The target is bacterial magnesium-dependent phosphatase-1.

Target sequence: MSFRLFVFDLDETLWCVDQVGVDPFEGPFELEGSHLARSEKSTVELRPGIRKLLRAIHRSGGLVSLVCRSEEETCNEVLEIFGIRDRFFYPRYGLQEKGEAILEILAEIHKRLGVVISPKEVLLVDDAVANLVEAKRVGARALLYGRDIRNLSELQKWVT

Starting minibinder sequence: GHELLLSMKPRTDEGFAIYVRLFGYMLADLAEAAADGDDDSDAVRRLYREAKRALERRIEAWRRR

The predicted pose of the binder on its target:
Amino acid sequence: MSFRLFVFDLDETLWCVDQVGVDPFEGPFELEGSHLARSEKSTVELRPGIRKLLRAIHRSGGLVSLVCRSEEETCNEVLEIFGIRDRFFYPRYGLQEKGEAILEILAEIHKRLGVVISPKEVLLVDDAVANLVEAKRVGARALLYGRDIRNLSELQKWVT
Amino acid sequence: GHELLLSMKPRTDEGFAIYVRLFGYMLADLAEAAADGDDDSDAVRRLYREAKRALERRIEAWRRR
């Protein structure tokens, strides 16, 4: 089975967030090396292998998106600092049920690109079991980061 | 793998711009592979030229509609 759309959670899946206190994850951020973005209150560490993985997906003709609980402006800033924002088609932000978000992404793909992608051609990668359940309910396949895969390079076998 | 890109039918200028960007990622990765100069570099260079030509034809066709 080949997948046409790869959907990622951000926090604890594509990157790790370390922040001071309970305040919102906020900038401004500065890039340190190629994998670390730092602000006064937050440090975001990009997981190894994500840039190579995104290139492999796009080289194969697949699409990439994300569904993230954090605020749009802050997430976009960090994604742009890491140089990967443009890799994600139609990111979804905020407190949203993952299955619903997936269906919205598929509808937008059809609207803008004129193709129909079935939910069963979607792979979600997320670190929370509840999110996997939500994705599977709409017919998507899902992998639990930290159990089903332990690093992002393991996803290469699903990229055709 | 490239079948999805080839099946895309953008309906608006915004959708077409997205399509061109996605196709551009594929071309950039092919150009990088061709520059490595391995045993398959001639085949990769040929694929790059064919893909680039196909994209140019799609852009030209879009402008005429």
């Amino acid at each position: 089975m080949s997948f046409r759309l790869f959907v990622f959670d951000l926090d604890e899946t594509l990157w790790c967030v370390d922040q001071v206190g309970v305040d919102p994850f906020e900038g401004p951020f500065e890039l340190e090396g190629s994998h670390l973005a730092r602000s006064e209150k937050s440090t975001v560490e990009l997981r190894p292998g994500i840039r190579k993985l995104l290139r492999a997906i796009h080289r194969s003709g697949g699409l990439v998106s994300l569904v993230c609980r954090s605020e749009e402006e802050t997430c976009n800033e960090v994604l742009e600092i890491f140089g990967i924002r443009d890799r994600f088609f139609y990111p979804r932000y905020g407190l949203q049920e993952k299955g619903e978000a997936i269906l919205e992404i598929l509808a937008e793909i059809h609207k803008r690109l004129g193709v129909v992608i079935s939910p069963k051609e979607v792979l979600l990668v997320d670190d929370a079991v509840a999110n996997l359940v939500e994705a599977k309910r709409v017919g998507a396949r899902a992998l639990l980061y930290g159990r089903d895969i332990r690093n992002l390079s393991e996803l290469q076998k699903w990229v055709t | 793998g490239h079948e999805l890109l080839l099946s895309m039918k953008p309906r608006t200028d915004e959708g077409f711009a997205i399509y061109v960007r996605l196709f551009g990622y594929m071309l950039a990765d092919l150009a990088e592979a061709a520059a490595d100069g391995d045993d398959d570099s001639d085949a990769v260079r040929r694929l790059y030229r064919e893909a680039k030509r196909a994209l140019e034809r799609r852009i030209e066709a879009w402008r005429r509609r």

Every structure and outcome here is a computed prediction, with nothing measured in a lab.

The first step puts leucine in place of Tyr25, which sits on the binder's second helix against the target's His58, Asp86 and Arg87. Given this swap, the model expects greatly improved binding, and the variant becomes the incumbent, the design that later swaps build on. Leu25 keeps His58 and Arg87 but leaves Asp86, while the binder's Leu22 and Met26 pick up target Leu113 and His58, respectively. A smaller nonpolar side chain may let the helix settle more snugly.

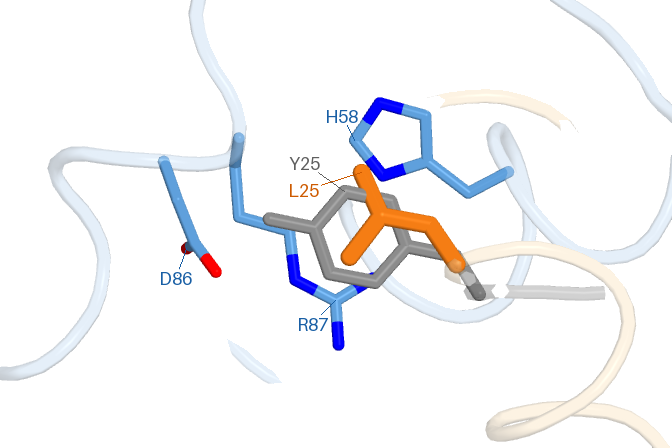
Leucine (orange) in place of Tyr25 (gray), with target His58, Asp86 and Arg87 (blue). Each close-up shows one of several predicted models, with close polar atoms joined by dashes; the discussion ignores those that don't recur across predictions.

Next comes valine in place of that Leu25, which rests on target His58 and Arg87. The binder bearing valine is predicted to fall far short of the incumbent. Val25 trades His58 for Asp86, and although new contacts form elsewhere, the binder's Met26 and Asp29 both leave target Arg59. Valine is shorter and less comfortable in a helix, which probably changes how this stretch sits.

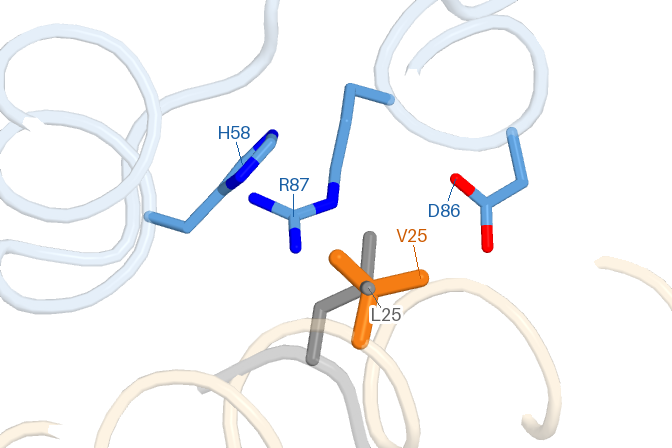
Valine in place of Leu25, with target His58, Asp86 and Arg87.

On the binder's first helix, proline goes in place of Leu5, which lies against target Gly61. In this variant, the modelled hold on the target is much weaker. Pro5 still meets Gly61, but binder Leu25 loses target His58. Proline's rigid ring and missing backbone NH may distort the helix, with effects across the interface.

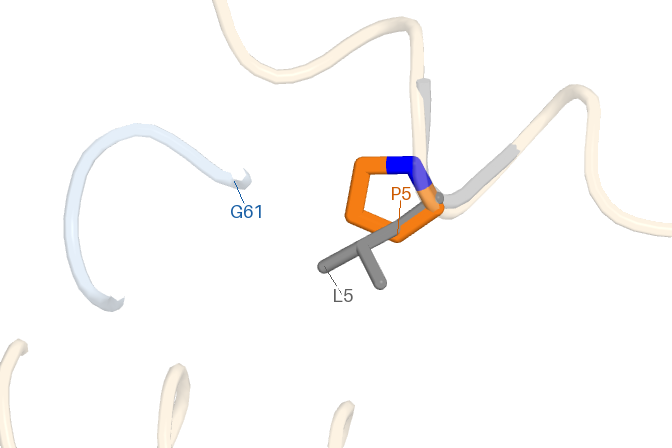
Proline in place of Leu5, beside target Gly61.

Histidine in place of Leu5 offers target Gly61 a different partner. Here the predicted verdict on binding is unfavorable. His5 touches Gly61 and hydrogen-bonds to its backbone, yet binder Leu25 again slips off target His58. The new bond probably cannot repay the cost of pulling a polar ring out of water.

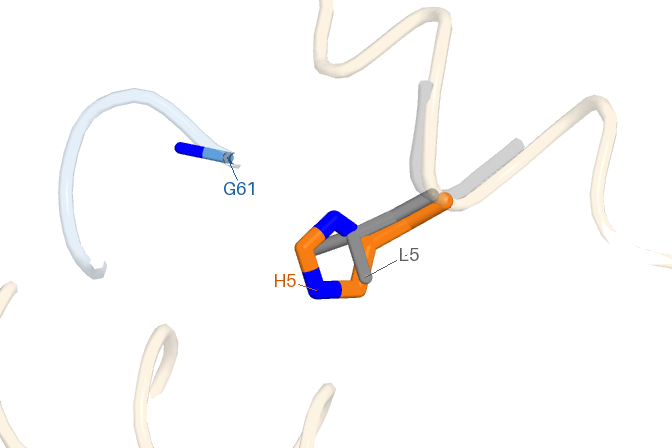
Histidine in place of Leu5, beside target Gly61.

In the loop between the binder's first two helices, tryptophan goes in place of Lys9, whose backbone hydrogen-bonds to that of target Leu113. This binder is a weaker predicted hit than the incumbent. The backbone bond survives and the large ring gains no partner, so the contacts leave the drop unexplained.

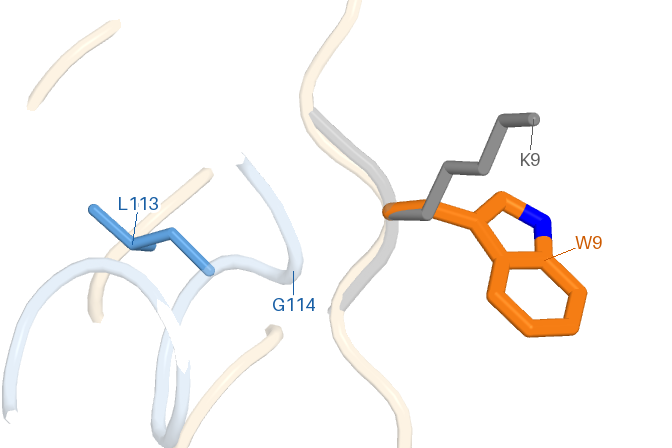
Tryptophan in place of Lys9, with target Leu113 and Gly114.

Phenylalanine in place of Leu25 brings a ring back to the spot beside target His58 and Arg87. Given phenylalanine, the model expects diminished binding. Phe25 keeps both contacts and adds target Asp86, just the set tyrosine had. A broad, flat ring seems to fit this patch less well than leucine does.

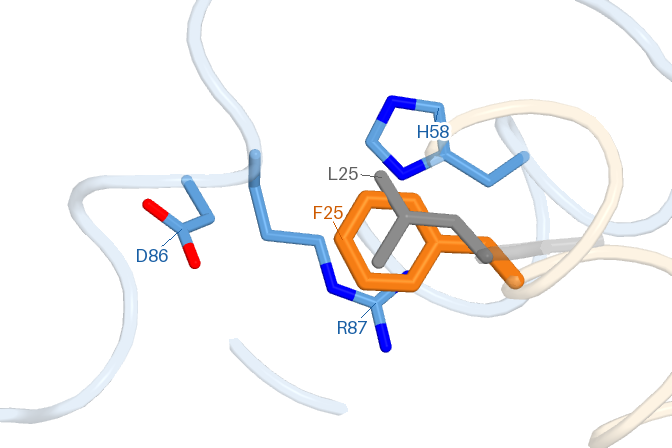
Phenylalanine in place of Leu25, with target His58, Asp86 and Arg87.

The next step puts isoleucine in place of Met8, a binder loop residue nestled among the target's Leu63, Leu113 and Val115. The binder bearing isoleucine badly underperforms the incumbent in the prediction. The model cannot place it reliably, so there are no new contacts to read. Methionine's long, flexible chain may reach into this greasy patch in a way that a branched one cannot.

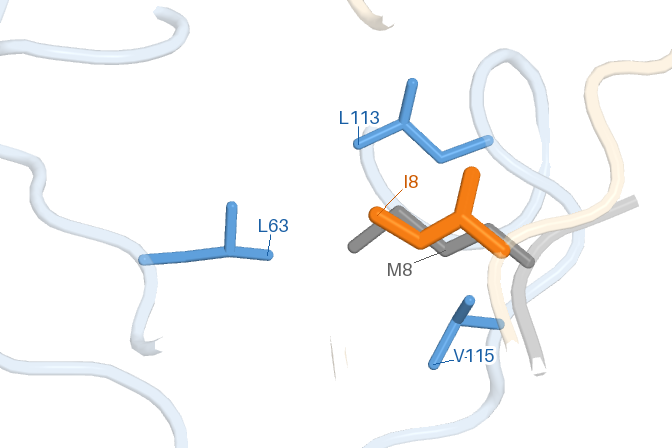
Isoleucine in place of Met8, with target Leu63, Leu113 and Val115.

Valine goes in place of Leu4, which reaches from the binder's first helix to target Arg4, Leu63, Val115 and Ile117. In the valine variant, the computed hold is far weaker. Val4 retains only Arg4 and Leu63, and binder Leu25 loses target His58. Valine looks too short to span the patch.

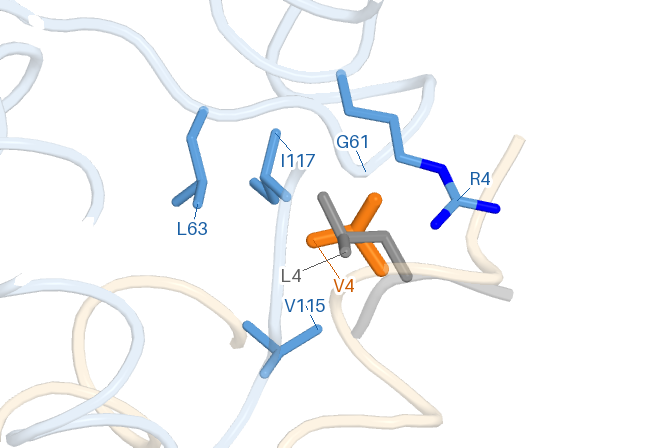
Valine in place of Leu4, with target Arg4, Gly61, Leu63, Val115 and Ile117.

Isoleucine in place of Leu4 presents those same four target residues with equal bulk in a different shape. The modelled verdict is strongly unfavorable. Ile4 keeps target Arg4 and Ile117 and adds Gly61, but gives up Leu63 and Val115. Branching right next to the backbone probably steers it away from those two hydrophobic partners.

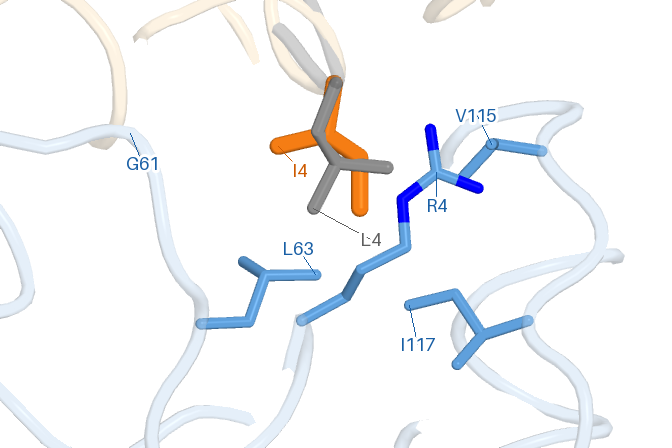
Isoleucine in place of Leu4, with target Arg4, Gly61, Leu63, Val115 and Ile117.

Back in the binder's loop, phenylalanine goes in place of Pro10, which only grazes target Arg112 and Leu113. The result is a far weaker predicted hit than the incumbent. No trustworthy bound arrangement emerges. Proline's value may lie in shaping the loop so that its neighbors can engage.

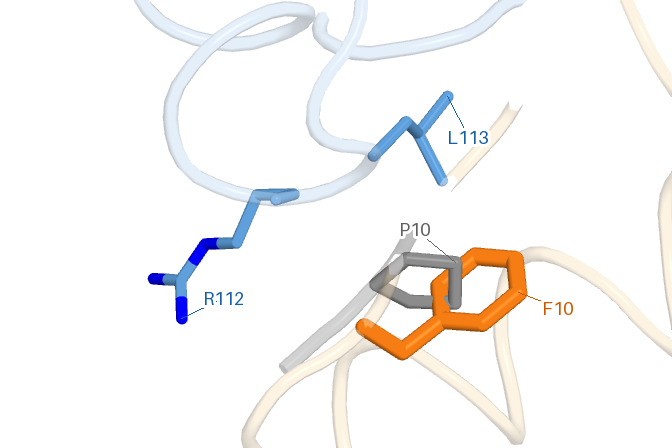
Phenylalanine in place of Pro10, with target Arg112 and Leu113.

Glutamate in place of Leu4 puts a charge where the binder meets target Arg4, Leu63, Val115 and Ile117. Given glutamate, the model expects sharply diminished binding. Glu4 merely brushes target Arg4, Ser60, Gly61 and Gly62, forming no salt bridge, and binder Leu25 loses target His58. Burying a carboxylate in this mostly nonpolar patch is probably too costly, even with an arginine nearby.

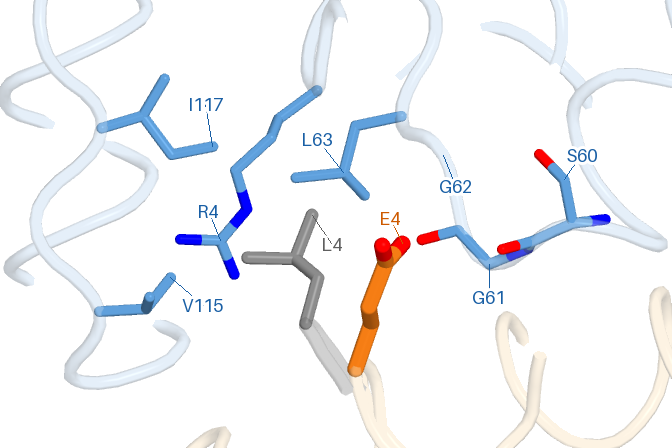
Glutamate in place of Leu4, with target residues including Arg4, Leu63, Val115 and Ile117.

Histidine goes in place of Leu25, the binder's contact with target His58 and Arg87. The binder bearing histidine is predicted to trail the incumbent by a wide margin. His25 keeps both partners and hydrogen-bonds to the backbone of target Asp86. That bond appears to be poor compensation for leucine's shape and nonpolar surface.

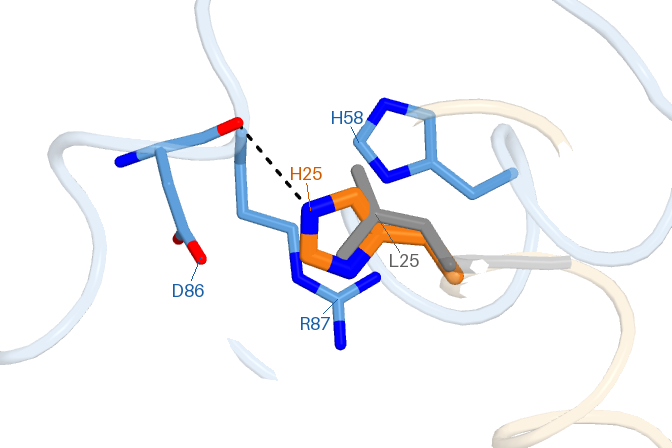
Histidine in place of Leu25, with target His58, Asp86 and Arg87.

Next is glutamine in place of Lys9, the binder residue that pairs backbones with target Leu113. In this variant, the predicted hold is essentially unchanged, and the incumbent keeps its lysine. Gln9 makes the same backbone bond, suggesting that the positive charge is dispensable.

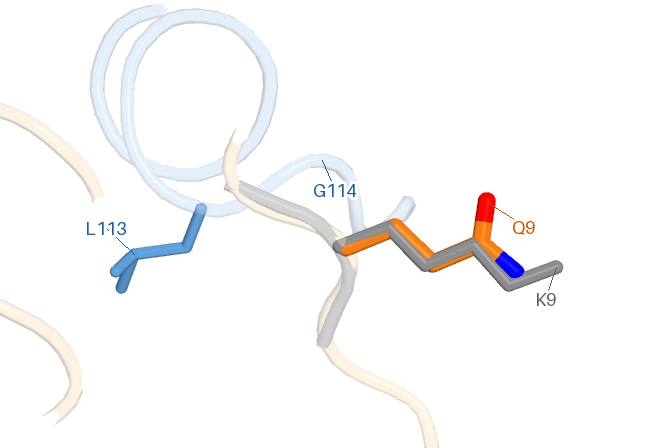
Glutamine in place of Lys9, with target Leu113 and Gly114.

Early in the binder's second helix, aspartate goes in place of Gly15, which makes only glancing contact with target Arg112 and Leu113. The computed verdict on binding is favorable, and this design becomes the incumbent. Asp15 lies against Arg112 and forms a salt bridge with it. The charge pairing likely outweighs the accompanying loss of binder Ile18's contacts with Arg112 and Leu113.

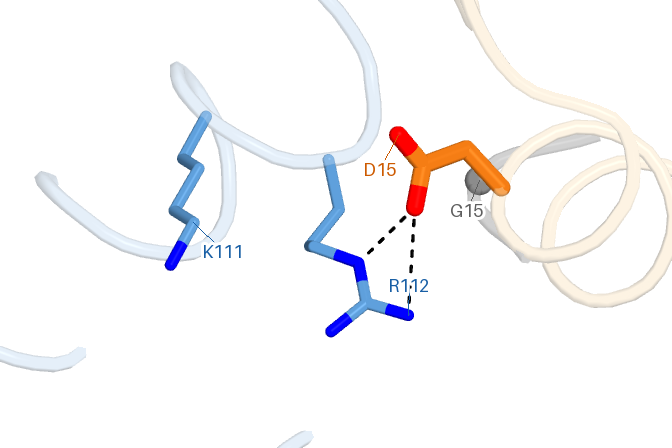
Aspartate in place of Gly15, with target Lys111 and Arg112.

With Leu25 and Asp15 carried forward in the binder, tyrosine goes in place of Met26, which leans on target His58 and Arg59. This makes a weaker predicted hit than the incumbent. Tyr26 keeps Arg59 but exchanges His58 for Gly61, while binder Leu5 loses Gly61 and binder Leu25 loses His58. The bulky ring seems to push both leucines off those partners.

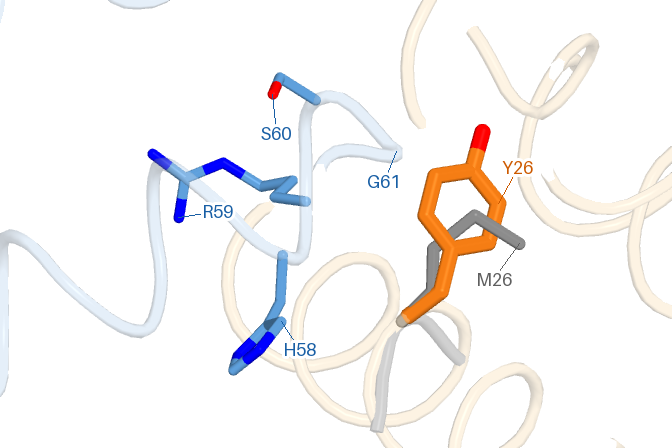
Tyrosine in place of Met26, with target His58, Arg59, Ser60 and Gly61.

Serine in place of Leu25 sets a small polar group where the binder touches target His58 and Arg87. Given serine, the model expects much poorer binding. The binder's Ser25 and Asp29 both hydrogen-bond to His58, but its Met26 and Asp29 leave target Arg59, and its Leu5 leaves target Gly61. Valine at this position brings the same three losses, suggesting that an undersized side chain lets the helix shift.

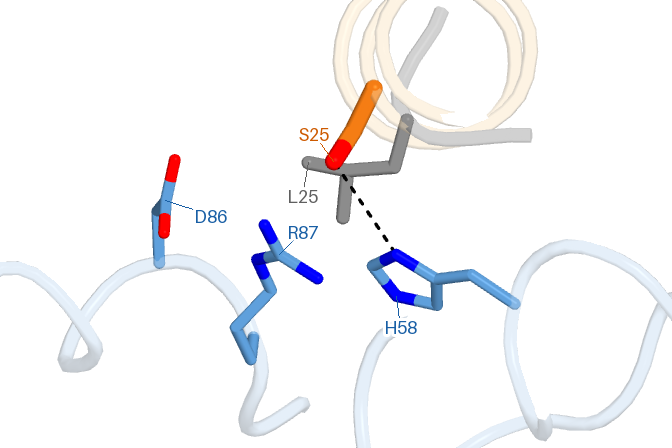
Serine in place of Leu25, with target His58, Asp86 and Arg87.

Phenylalanine goes in place of Leu4, amid target Arg4, Leu63, Val115 and Ile117. The binder bearing it is predicted to perform about like the incumbent, so leucine stays. Phe4 preserves all four contacts, including the one with Val115 that valine, isoleucine and glutamate each lose. The patch apparently accepts a ring, provided it is nonpolar and reaches far enough.

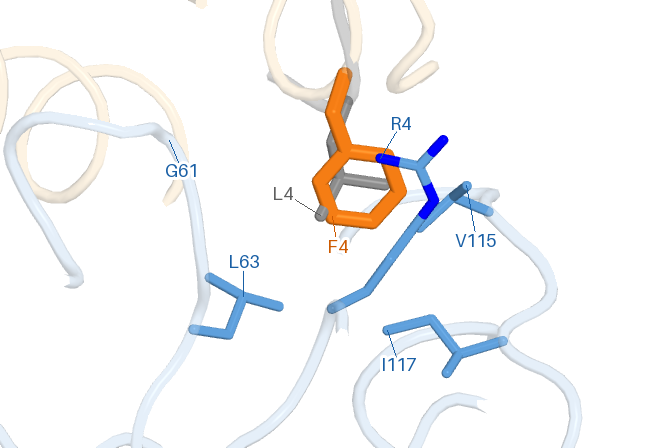
Phenylalanine in place of Leu4, with target Arg4, Gly61, Leu63, Val115 and Ile117.

On the binder's second helix, histidine goes in place of Arg21, which has no consistent partner on the target. The predicted verdict is neutral, and arginine remains. His21 touches target Asp86 and hydrogen-bonds to its backbone, perhaps gaining only as much as it gives up in bonds to water.

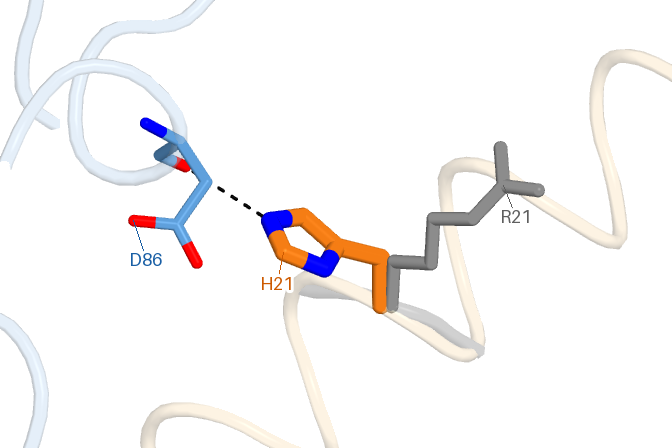
Histidine in place of Arg21, beside target Asp86.

At the binder's N-terminus, isoleucine goes in place of Gly1, which skims target Ser60 and Gly61. With isoleucine, the binder is a weaker computed hit than the incumbent. Ile1 finds no lasting contact. Glycine's small size may suit this tip, though the contacts offer little explanation.

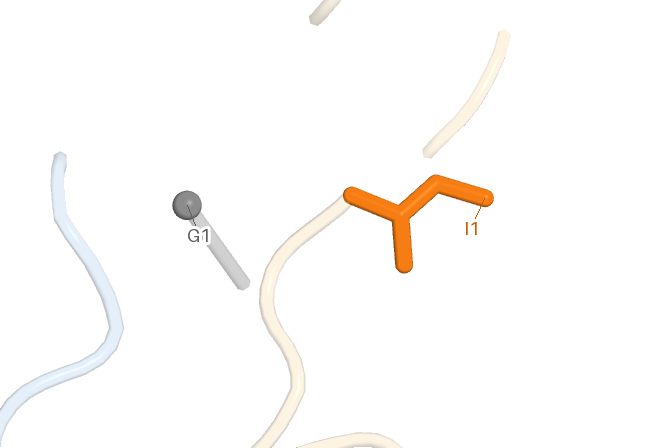
Isoleucine in place of Gly1, with the old binder laid onto the new pose and no target residue close enough to draw.

The best design overall carries two swaps, leucine in place of Tyr25 and aspartate in place of Gly15. It is predicted to bind far better than the starting design, and its interface is modelled with confidence.

Final sequence: GHELLLSMKPRTDEDFAIYVRLFGLMLADLAEAAADGDDDSDAVRRLYREAKRALERRIEAWRRR

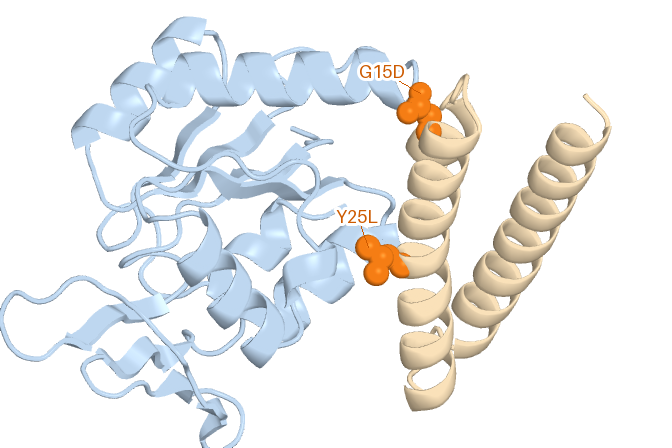
The whole final complex, with the target pale blue, the binder pale orange and the side chains that differ from the start as orange spheres.

For this target, the predictions favor a binder that covers the hydrophobic patch of Leu63, Leu113, Val115 and Ile117 with well-shaped nonpolar side chains. That means leucine or phenylalanine at binder position 4 and methionine at 8, supported by Leu22. Nearby on the binder, they favor keeping Gly1, Leu5 and Pro10. Position 9 bonds through its backbone and accepts lysine or glutamine, though tryptophan does worse.

Along the binder's second helix, the predictions favor aspartate at 15 to pair with target Arg112, leucine at 25 against target His58 and Arg87, and methionine at 26 against target His58 and Arg59. The final model also has salt bridges from binder Asp29 and Glu32 to target Arg87 and Arg55, respectively, though no swap tests them.

The predictions argue against valine, isoleucine or glutamate at binder position 4, proline or histidine at 5, isoleucine at 8, rings or small side chains at 25, and tyrosine at 26. They also discourage trading a well-fitted leucine for a hydrogen bond: each time that happens at position 5 or 25, predicted binding falls.